Q: What surface does the binder cover on this phage tail assembly protein from Bacillota? Here are the sequences.

Target: MPDADTTEVKHEVQIINPNNILHLSKPLRNGNEELIFDWDKITGYNLIACERAAKKKDPSIMVPSLSQSYQAMVAGLAANVRYDDICGMGARDFSAACLMAQNFLLGNAET

Starting binder: FPPNQRFDFDELVEEFGKDYPDLPDKPEVREFLRDAHGDLADDGTISVEEMIAIIEVAKILFVN

The two are predicted to dock like this:
């Protein structure tokens, strides 16, 4: 009896929204309705460069991996989307993208 | 040929500038590349792998 709900949730999560796709409530300027993140392409060299960029924009950052600016840069890199386009998304979509990047950075993502 | 051979930073930036015309020739971009390089290496040298990684970030920050 308890397995039916678990089966449906598991099936839906596997098909609709894995940890590498964010469906947008409003399309980007180029018409794309989703972000597709390639987390595996990101290197430590990329992250160090993102940290420099984030600190240049906000020198008060103490922990980059918890900064939304840094998270937005990492999300943009993984999705091949400009930083300004990530920041221009609706606030809910922006927060979702930042959270997905945070999960990648901290290792909290479900495998 | 040598793996991860290191090159003079200024020379490599000039070579990559020729191969990546999408990056604008702006003081802000040059400053970013130099600052990001400084976080990766202290000695004025850089590898091709390091430069590519910095350029990938520069593209999402400064192109269009």
């Amino acid at each position: 009896m308890p397995d039916a709900d678990t089966t449906e949730v598991k099936h839906e999560v596997q098909i609709i929204n894995p940890n590498n796709i964010l469906h947008l409530s409003k399309p980007l300027r180029n018409g794309n309705e989703e972000l597709i993140f390639d987390w595996d392409k990101i290197t430590g060299y990329n992250l160090i460069a993102c940290e420099r960029a984030a600190k240049k924009k906000d020198p008060s950052i103490m922990v980059p991996s918890l900064s939304q600016s840094y998270q937005a840069m990492v999300a943009g890199l993984a999705a091949n989307v400009r930083y300004d386009d990530i920041c221009g998304m609706g606030a809910r979509d922006f927060s979702a993208a930042c959270l997905m990047a945070q999960n990648f950075l901290l290792g909290n993502a479900e495998t | 040929f040598p793996p991860n051979q290191r090159f003079d930073f200024d020379e490599l930036v000039e070579e990559f500038g020729k191969d990546y015309p999408d990056l604008p020739d702006k003081p802000e971009v040059r400053e970013f590349l130099r600052d990001a390089h400084g976080d990766l290496a202290d000695d004025g040298t850089i590898s091709v792998e390091e430069m590519i990684a910095i350029i990938e970030v520069a593209k999402i920050l400064f192109v269009n």

A: It covers a mostly helical patch. The binder's second helix lies against target Y45, I48, A49 and A53 and forms salt bridges with target R52 and K56. Its third helix runs past target Y45, N46 and C50 toward M73, G76, L77 and Y83. All the structures and changes in binding described here come from computation, not measurement.

Q: What happens with three binder swaps together: D to E at position 35, L to Y at position 40 and L to R at position 61?

A: This mutant is predicted to bind worse. Originally, D35 pairs with target K56 and lies against R52, L40 touches target Y45 and I48, and L61 meets target M73 and Y83. The mutant has no reliable pose, so its contacts are unknown. A charged arginine may suit that greasy spot poorly, but no single swap can be blamed.

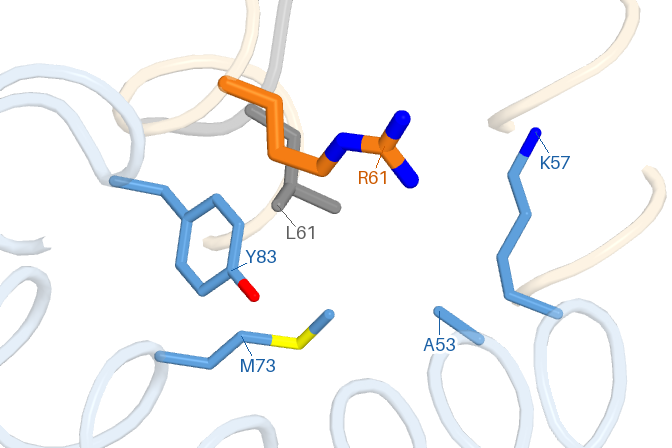
L to R at position 61 near target A53, M73 and Y83, with the old side chain gray, the new one orange and target residues blue. Each close-up shows one of several predicted models, with close polar atoms joined by dashes; the text follows the consensus of the predictions, so the two can differ.

Q: And L to I at position 61 alone?

A: Predicted binding is about the same. Isoleucine keeps leucine's contacts with target M73 and Y83 and adds target A53, while binder I60 reaches target V81. Either hydrophobic shape seems to fit. The starting design remains the running best.

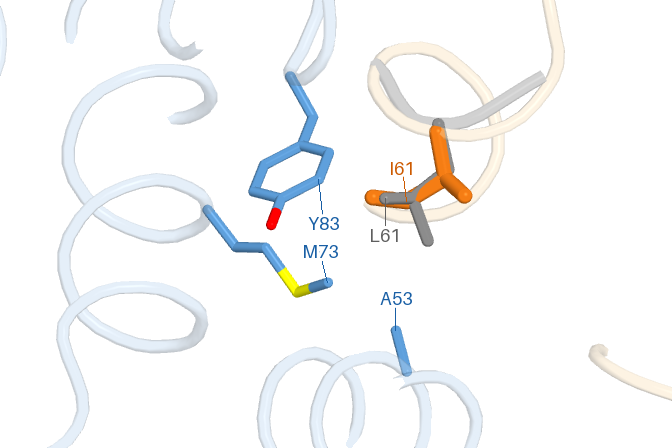
L to I at position 61, with target A53, M73 and Y83.

Q: What about I to Y at position 60?

A: That is expected to hurt. I60 nestles against target M73, G76 and L77, and its backbone hydrogen-bonds to that of target Y83. Tyrosine touches only L77 and V81 and loses the bond, and binder A36 leaves target A49. The ring is probably too bulky to let the backbones meet.

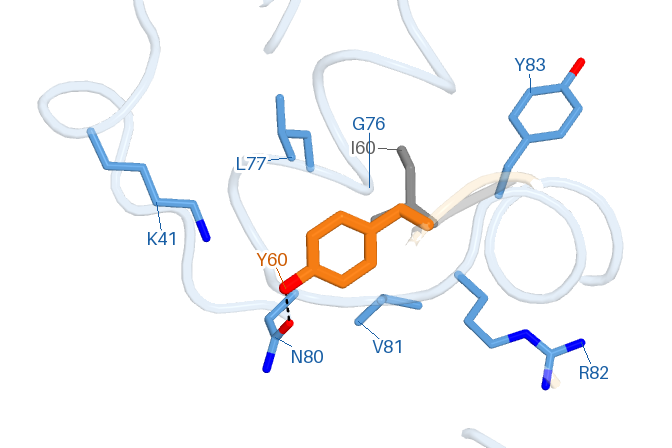
I to Y at position 60, with target G76, L77, V81 and Y83.

Q: How does E to W at position 31 fare?

A: It is predicted to impair binding. E31 forms a salt bridge with target K56, whereas tryptophan finds no lasting partner. Binder F32 also loses its packing against target A49, and D35 against R52, although binder V63 gains a backbone hydrogen bond to target R82. The charge pair may help hold the second helix in place.

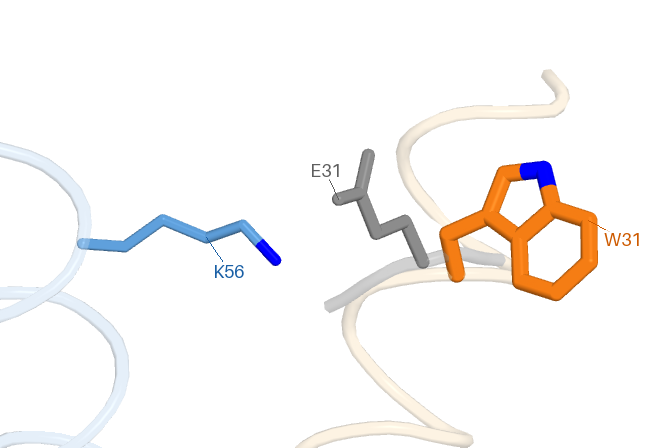
E to W at position 31, with target K56.

Q: And E to Q at position 56?

A: Little change in binding is expected. Glutamate and glutamine both hydrogen-bond to target N46, which suggests that this contact does not need a negative charge.

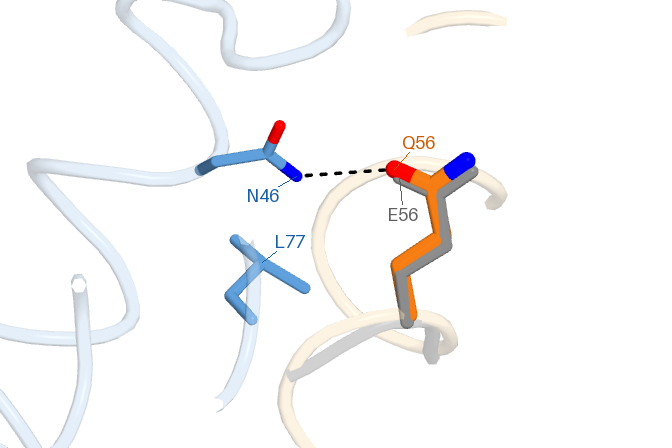
E to Q at position 56, with target N46 and L77.

Q: What does N to H at position 64 do?

A: It is predicted neither to help nor to hurt. At the binder's tip, N64 only grazes target R82, while histidine makes a backbone hydrogen bond to it. A bond at a chain end, which is often mobile, may be worth little.

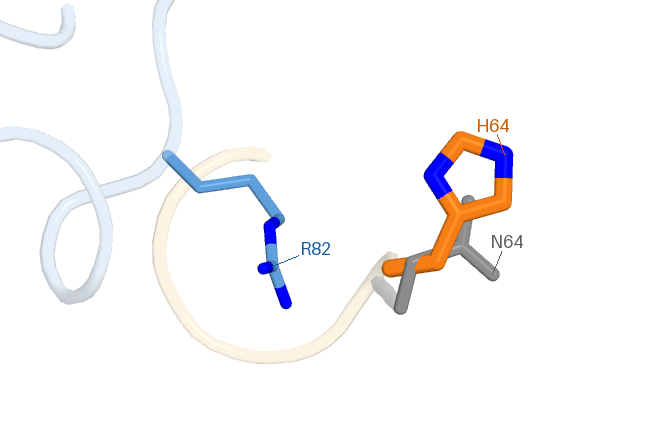
N to H at position 64, with target R82.

Q: What about E to L at position 56?

A: This mutant is predicted to bind far worse. Leucine's side chain cannot make the hydrogen bond that E56 makes to target N46, and no trustworthy pose emerges. Since glutamine is tolerated, the likely requirement is a polar group that can satisfy the target's asparagine.

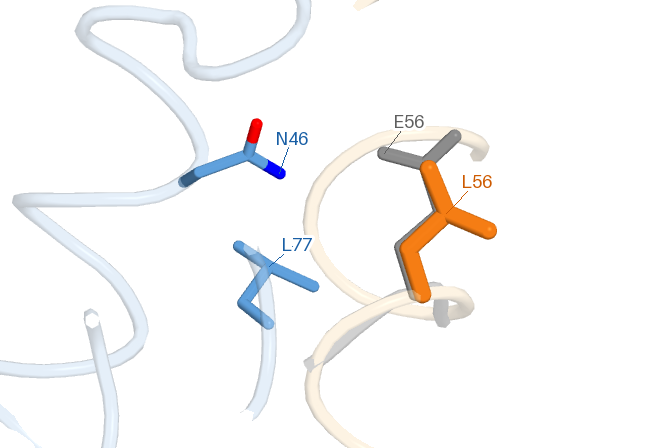
E to L at position 56, with target N46 and L77.

Q: And I to M at position 60?

A: Binding is predicted to hold steady. Methionine preserves the contacts with target M73, G76 and L77 and the backbone bond to Y83, and it also leans on Y83. Binder L61 picks up target A53. A flexible hydrophobic chain apparently adapts where tyrosine's rigid ring cannot.

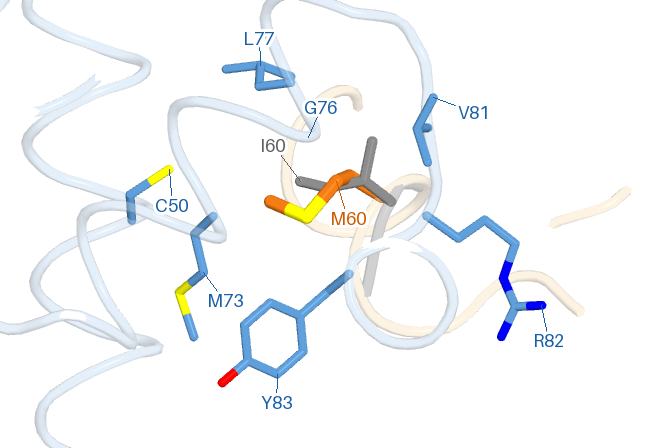
I to M at position 60, with target M73, G76, L77 and Y83.

Q: How about V to L at position 57?

A: No real change in binding is predicted. Valine sits against target N46, A49 and C50, and the longer leucine trades N46 for L77. Binder I60 gains target V81, and binder V63 a backbone bond to R82, but binder F32 and A36 lose their contacts with the target's alanines. Gains at one end may offset losses at the other.

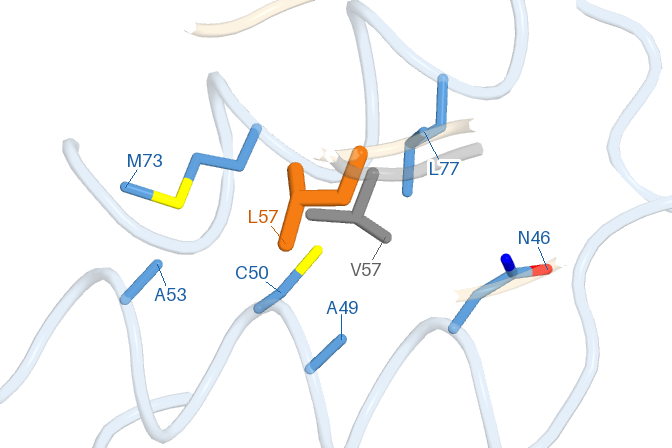
V to L at position 57, with target N46, A49, C50 and L77.

Q: Now take A to K at position 41, K to V at position 59 and N to Q at position 64 together.

A: The combination is predicted to bind far better, and it becomes the running best, with all three swaps carried forward. Position 41 has no stable target contact before or after. V59 brushes target R82, where K59 had no regular partner, and the light touch at position 64 moves from target R82 to D84.

Elsewhere, binder I60 gains target N80 and R82 but loses M73, and binder E31 now packs against target K56. Binder A36 loosens from target A49, and L40 from Y45. Removing a lysine near target R82 might ease repulsion, but the contacts do not clearly explain the gain, and no swap can take the credit alone.

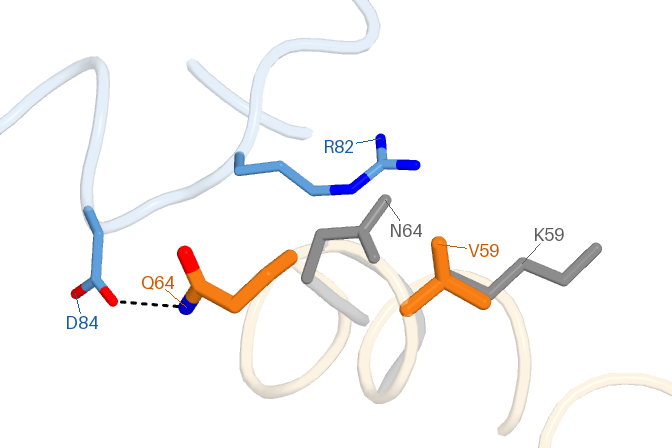
N to Q at position 64 and K to V at position 59, with target R82 and D84.

Q: From there, what about A to K at position 36, A to S at position 53 and I to Q at position 60?

A: They are expected to hurt badly. In the running best, A36 skims target A49, and binder A53 fits against target Y45 and N46 with a backbone bond to N46. I60 occupies its site by target G76, L77 and Y83. The mutant has no dependable pose. Each swap puts a larger, more polar side chain close to the target, so any could be responsible.

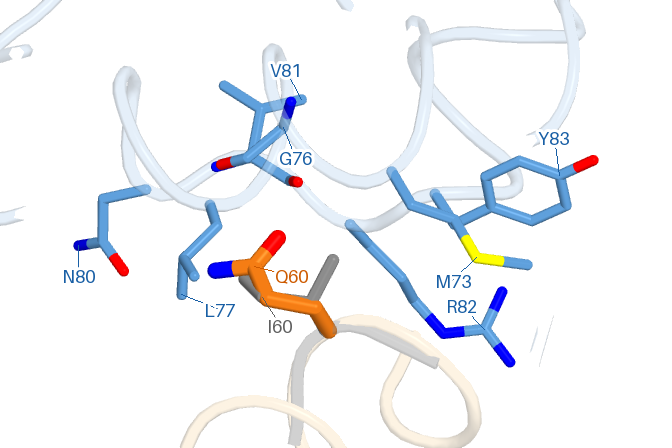
I to Q at position 60, with target G76, L77, N80, R82 and Y83.

Q: And D to L at position 39, V to Y at position 57 and V to I at position 59?

A: Predicted binding is far worse, and the mutant cannot be placed with confidence. Leucine cannot replace D39's salt bridge to target R52, and tyrosine may crowd V57's spot against target N46, A49 and C50. V59 has only faint contact with target R82. The first two swaps look riskier, but their effects are not separated.

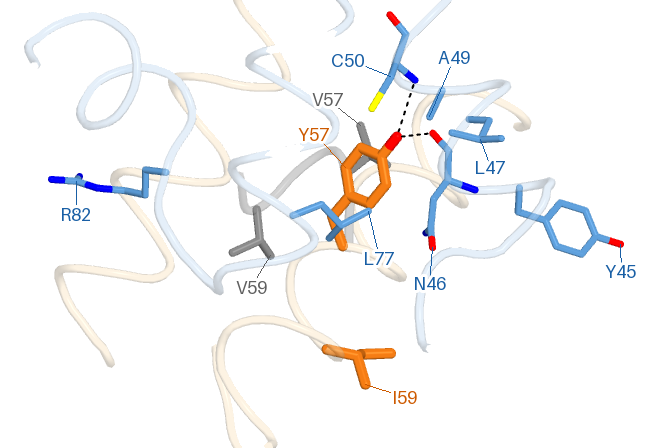
V to Y at position 57 and V to I at position 59, with target N46, A49, C50 and R82.

Q: What does I to D at position 60 do by itself?

A: It is predicted to impair binding severely. Aspartate still touches target G76 and L77, keeps the backbone bond to Y83 and even adds a hydrogen bond to L77's backbone. However, it loses isoleucine's packing with N80, R82 and Y83, and binder V63 loses its backbone bond to target R82. Burying a charge in a largely nonpolar site probably costs more than the new bond returns.

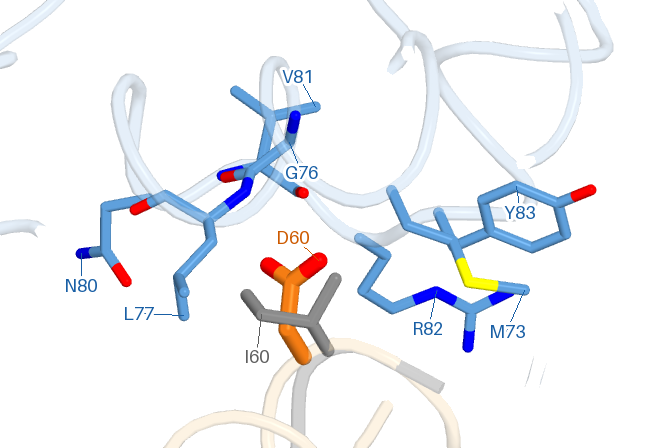
I to D at position 60, with target G76, L77, N80, R82 and Y83.

Q: How about A to L at position 53, E to R at position 56 and I to V at position 60?

A: This mutant is expected to bind much worse, and its pose is uncertain. Leucine needs more room than binder A53 takes against target Y45 and N46. Arginine changes the length and charge of target N46's hydrogen-bond partner, and valine offers less than I60 to fill the site by target G76 and L77. These are plausible causes, none of them isolated.

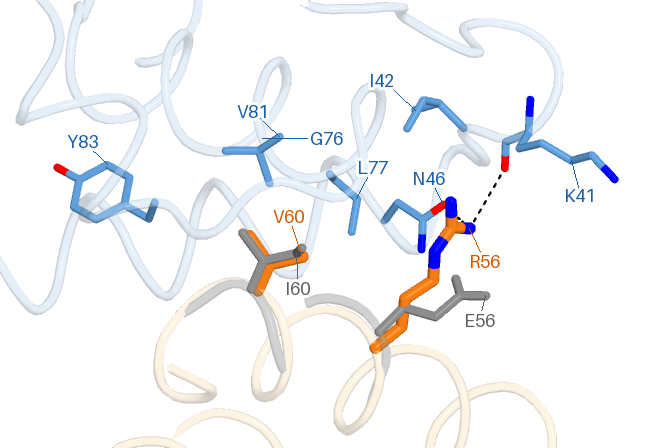
I to V at position 60 and E to R at position 56, with target N46, G76, L77 and Y83.

Q: And K to I at position 26, E to Q at position 56 and V to P at position 63?

A: Together they are predicted to impair binding greatly. Position 26 has no persistent target contact either way, and Q56 retains the bond to target N46. P63 loses valine's backbone bond to target R82 and scarcely touches it. Binder I60 slips from target N80 and R82 back to M73, E31 loses its packing against target K56, and A36 regains target A49.

Proline is a reasonable suspect, since it has no backbone hydrogen to donate and the glutamine swap is neutral in the starting design. The swap at position 26 could still contribute.

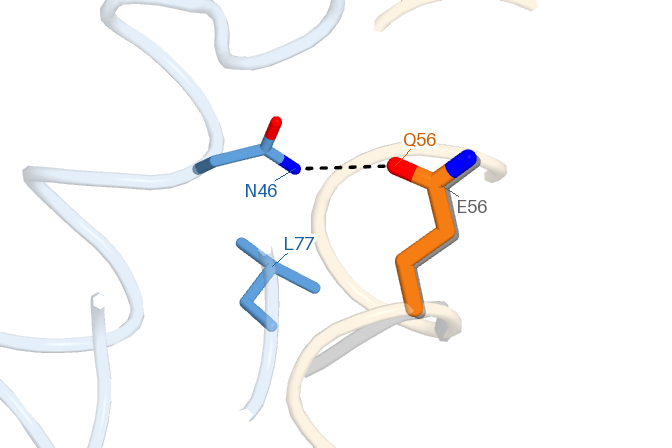
E to Q at position 56, with target N46 and L77.

Q: What about L to S at position 40?

A: Binding is expected to stay about level. In the running best, L40 packs only against target I48, and serine has no consistent contact. That hydrophobic touch seems to contribute little.

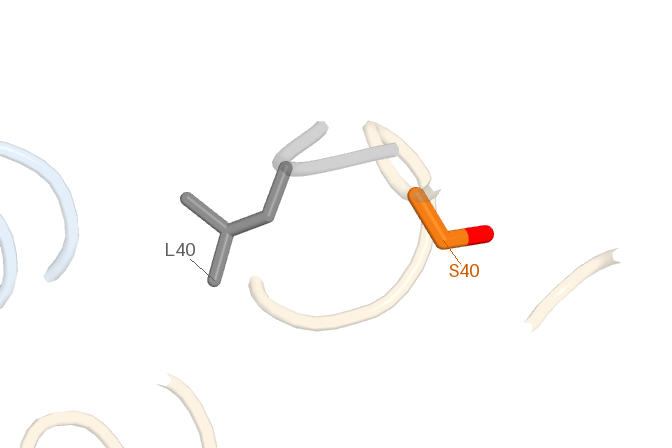
L to S at position 40, with the old binder laid onto the new pose and no target residue near enough to draw.

Q: And L to I at position 40?

A: Again, the predicted effect is negligible. Isoleucine also loses target I48, despite being as hydrophobic as leucine, which supports the idea that this contact is dispensable. The running best keeps L40.

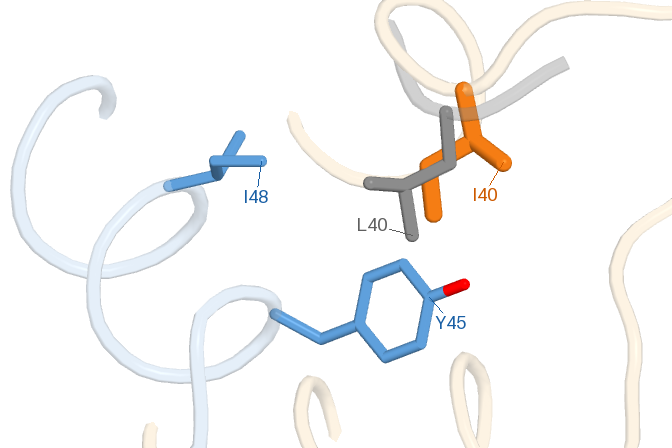
L to I at position 40, with target Y45 and I48.

Q: What happens with E to Q at position 50?

A: It is predicted to improve binding greatly, and this mutant becomes the running best. Both side chains rest against target Y45, and binder L40 regains its contact with that ring. Those contacts hardly explain so large a gain. One possibility is that a neutral amide is easier than a charged carboxylate to shield from water beside an aromatic ring.

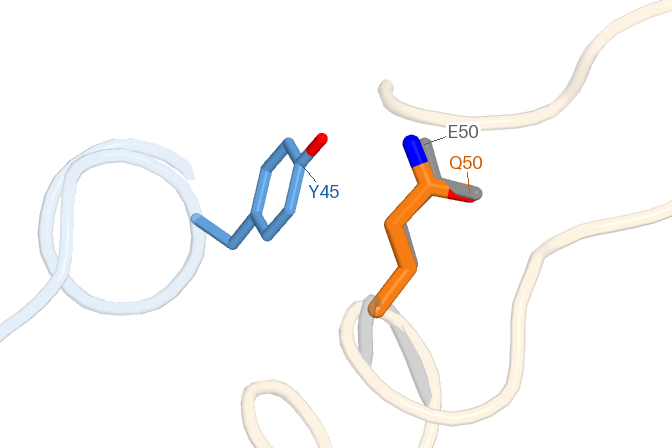
E to Q at position 50, with target Y45.

Q: And L to Y at position 23, V to T at position 29 and Q to N at position 64?

A: This mutant is predicted to bind about as well, so the running best stands. Positions 23 and 29 make no sustained target contact before or after, and N64 gives up Q64's slight touch on target R82. Binder V59 gains a backbone bond to R82 while V63 stops packing against it, perhaps an even trade.

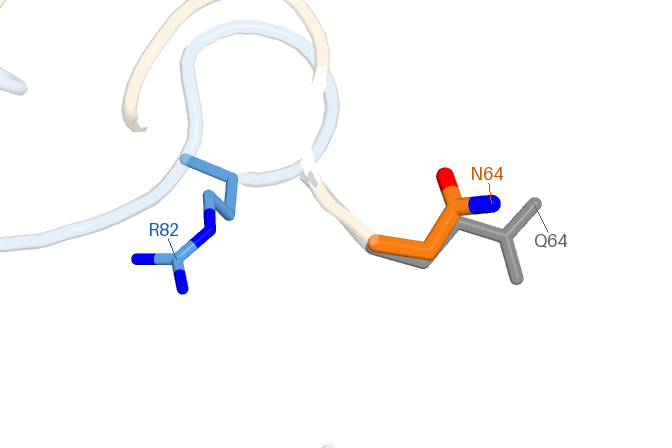
Q to N at position 64, with target R82.

Q: Which design is best overall?

A: The one carrying A to K at position 41, E to Q at position 50, K to V at position 59 and N to Q at position 64. It is predicted to bind far better than the start, with a confidently modelled interface.

Its sequence is: FPPNQRFDFDELVEEFGKDYPDLPDKPEVREFLRDAHGDLKDDGTISVEQMIAIIEVAVILFVQ

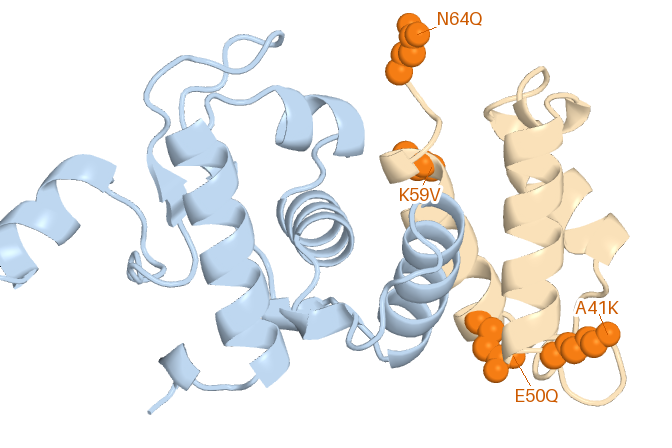
The whole final complex, with the target pale blue, the binder pale orange and side chains that differ from the start as orange spheres.

Q: So what does this target want from a binder?

A: The predictions favor a hydrophobic center on the binder's third helix. Position 60 suits isoleucine or methionine against target G76 and L77, with its backbone bonded to target Y83. Positions 57 and 61 accept valine or leucine and leucine or isoleucine, respectively. Position 56 needs a hydrogen-bond partner for target N46, such as glutamate or glutamine, and position 50 prefers neutral glutamine beside target Y45.

On the second helix, the favored design has acidic E31 and D39 facing target K56 and R52, with F32 covering the target's alanines. It also keeps a small alanine at binder position 53 and V63's backbone bond to target R82, and carries K41, V59 and Q64, although the evidence for these and for D39 comes only from combined swaps. Position 40 appears tolerant.

The predictions argue against tyrosine or aspartate at position 60, leucine at 56 and tryptophan at 31, and less certainly against proline at 63.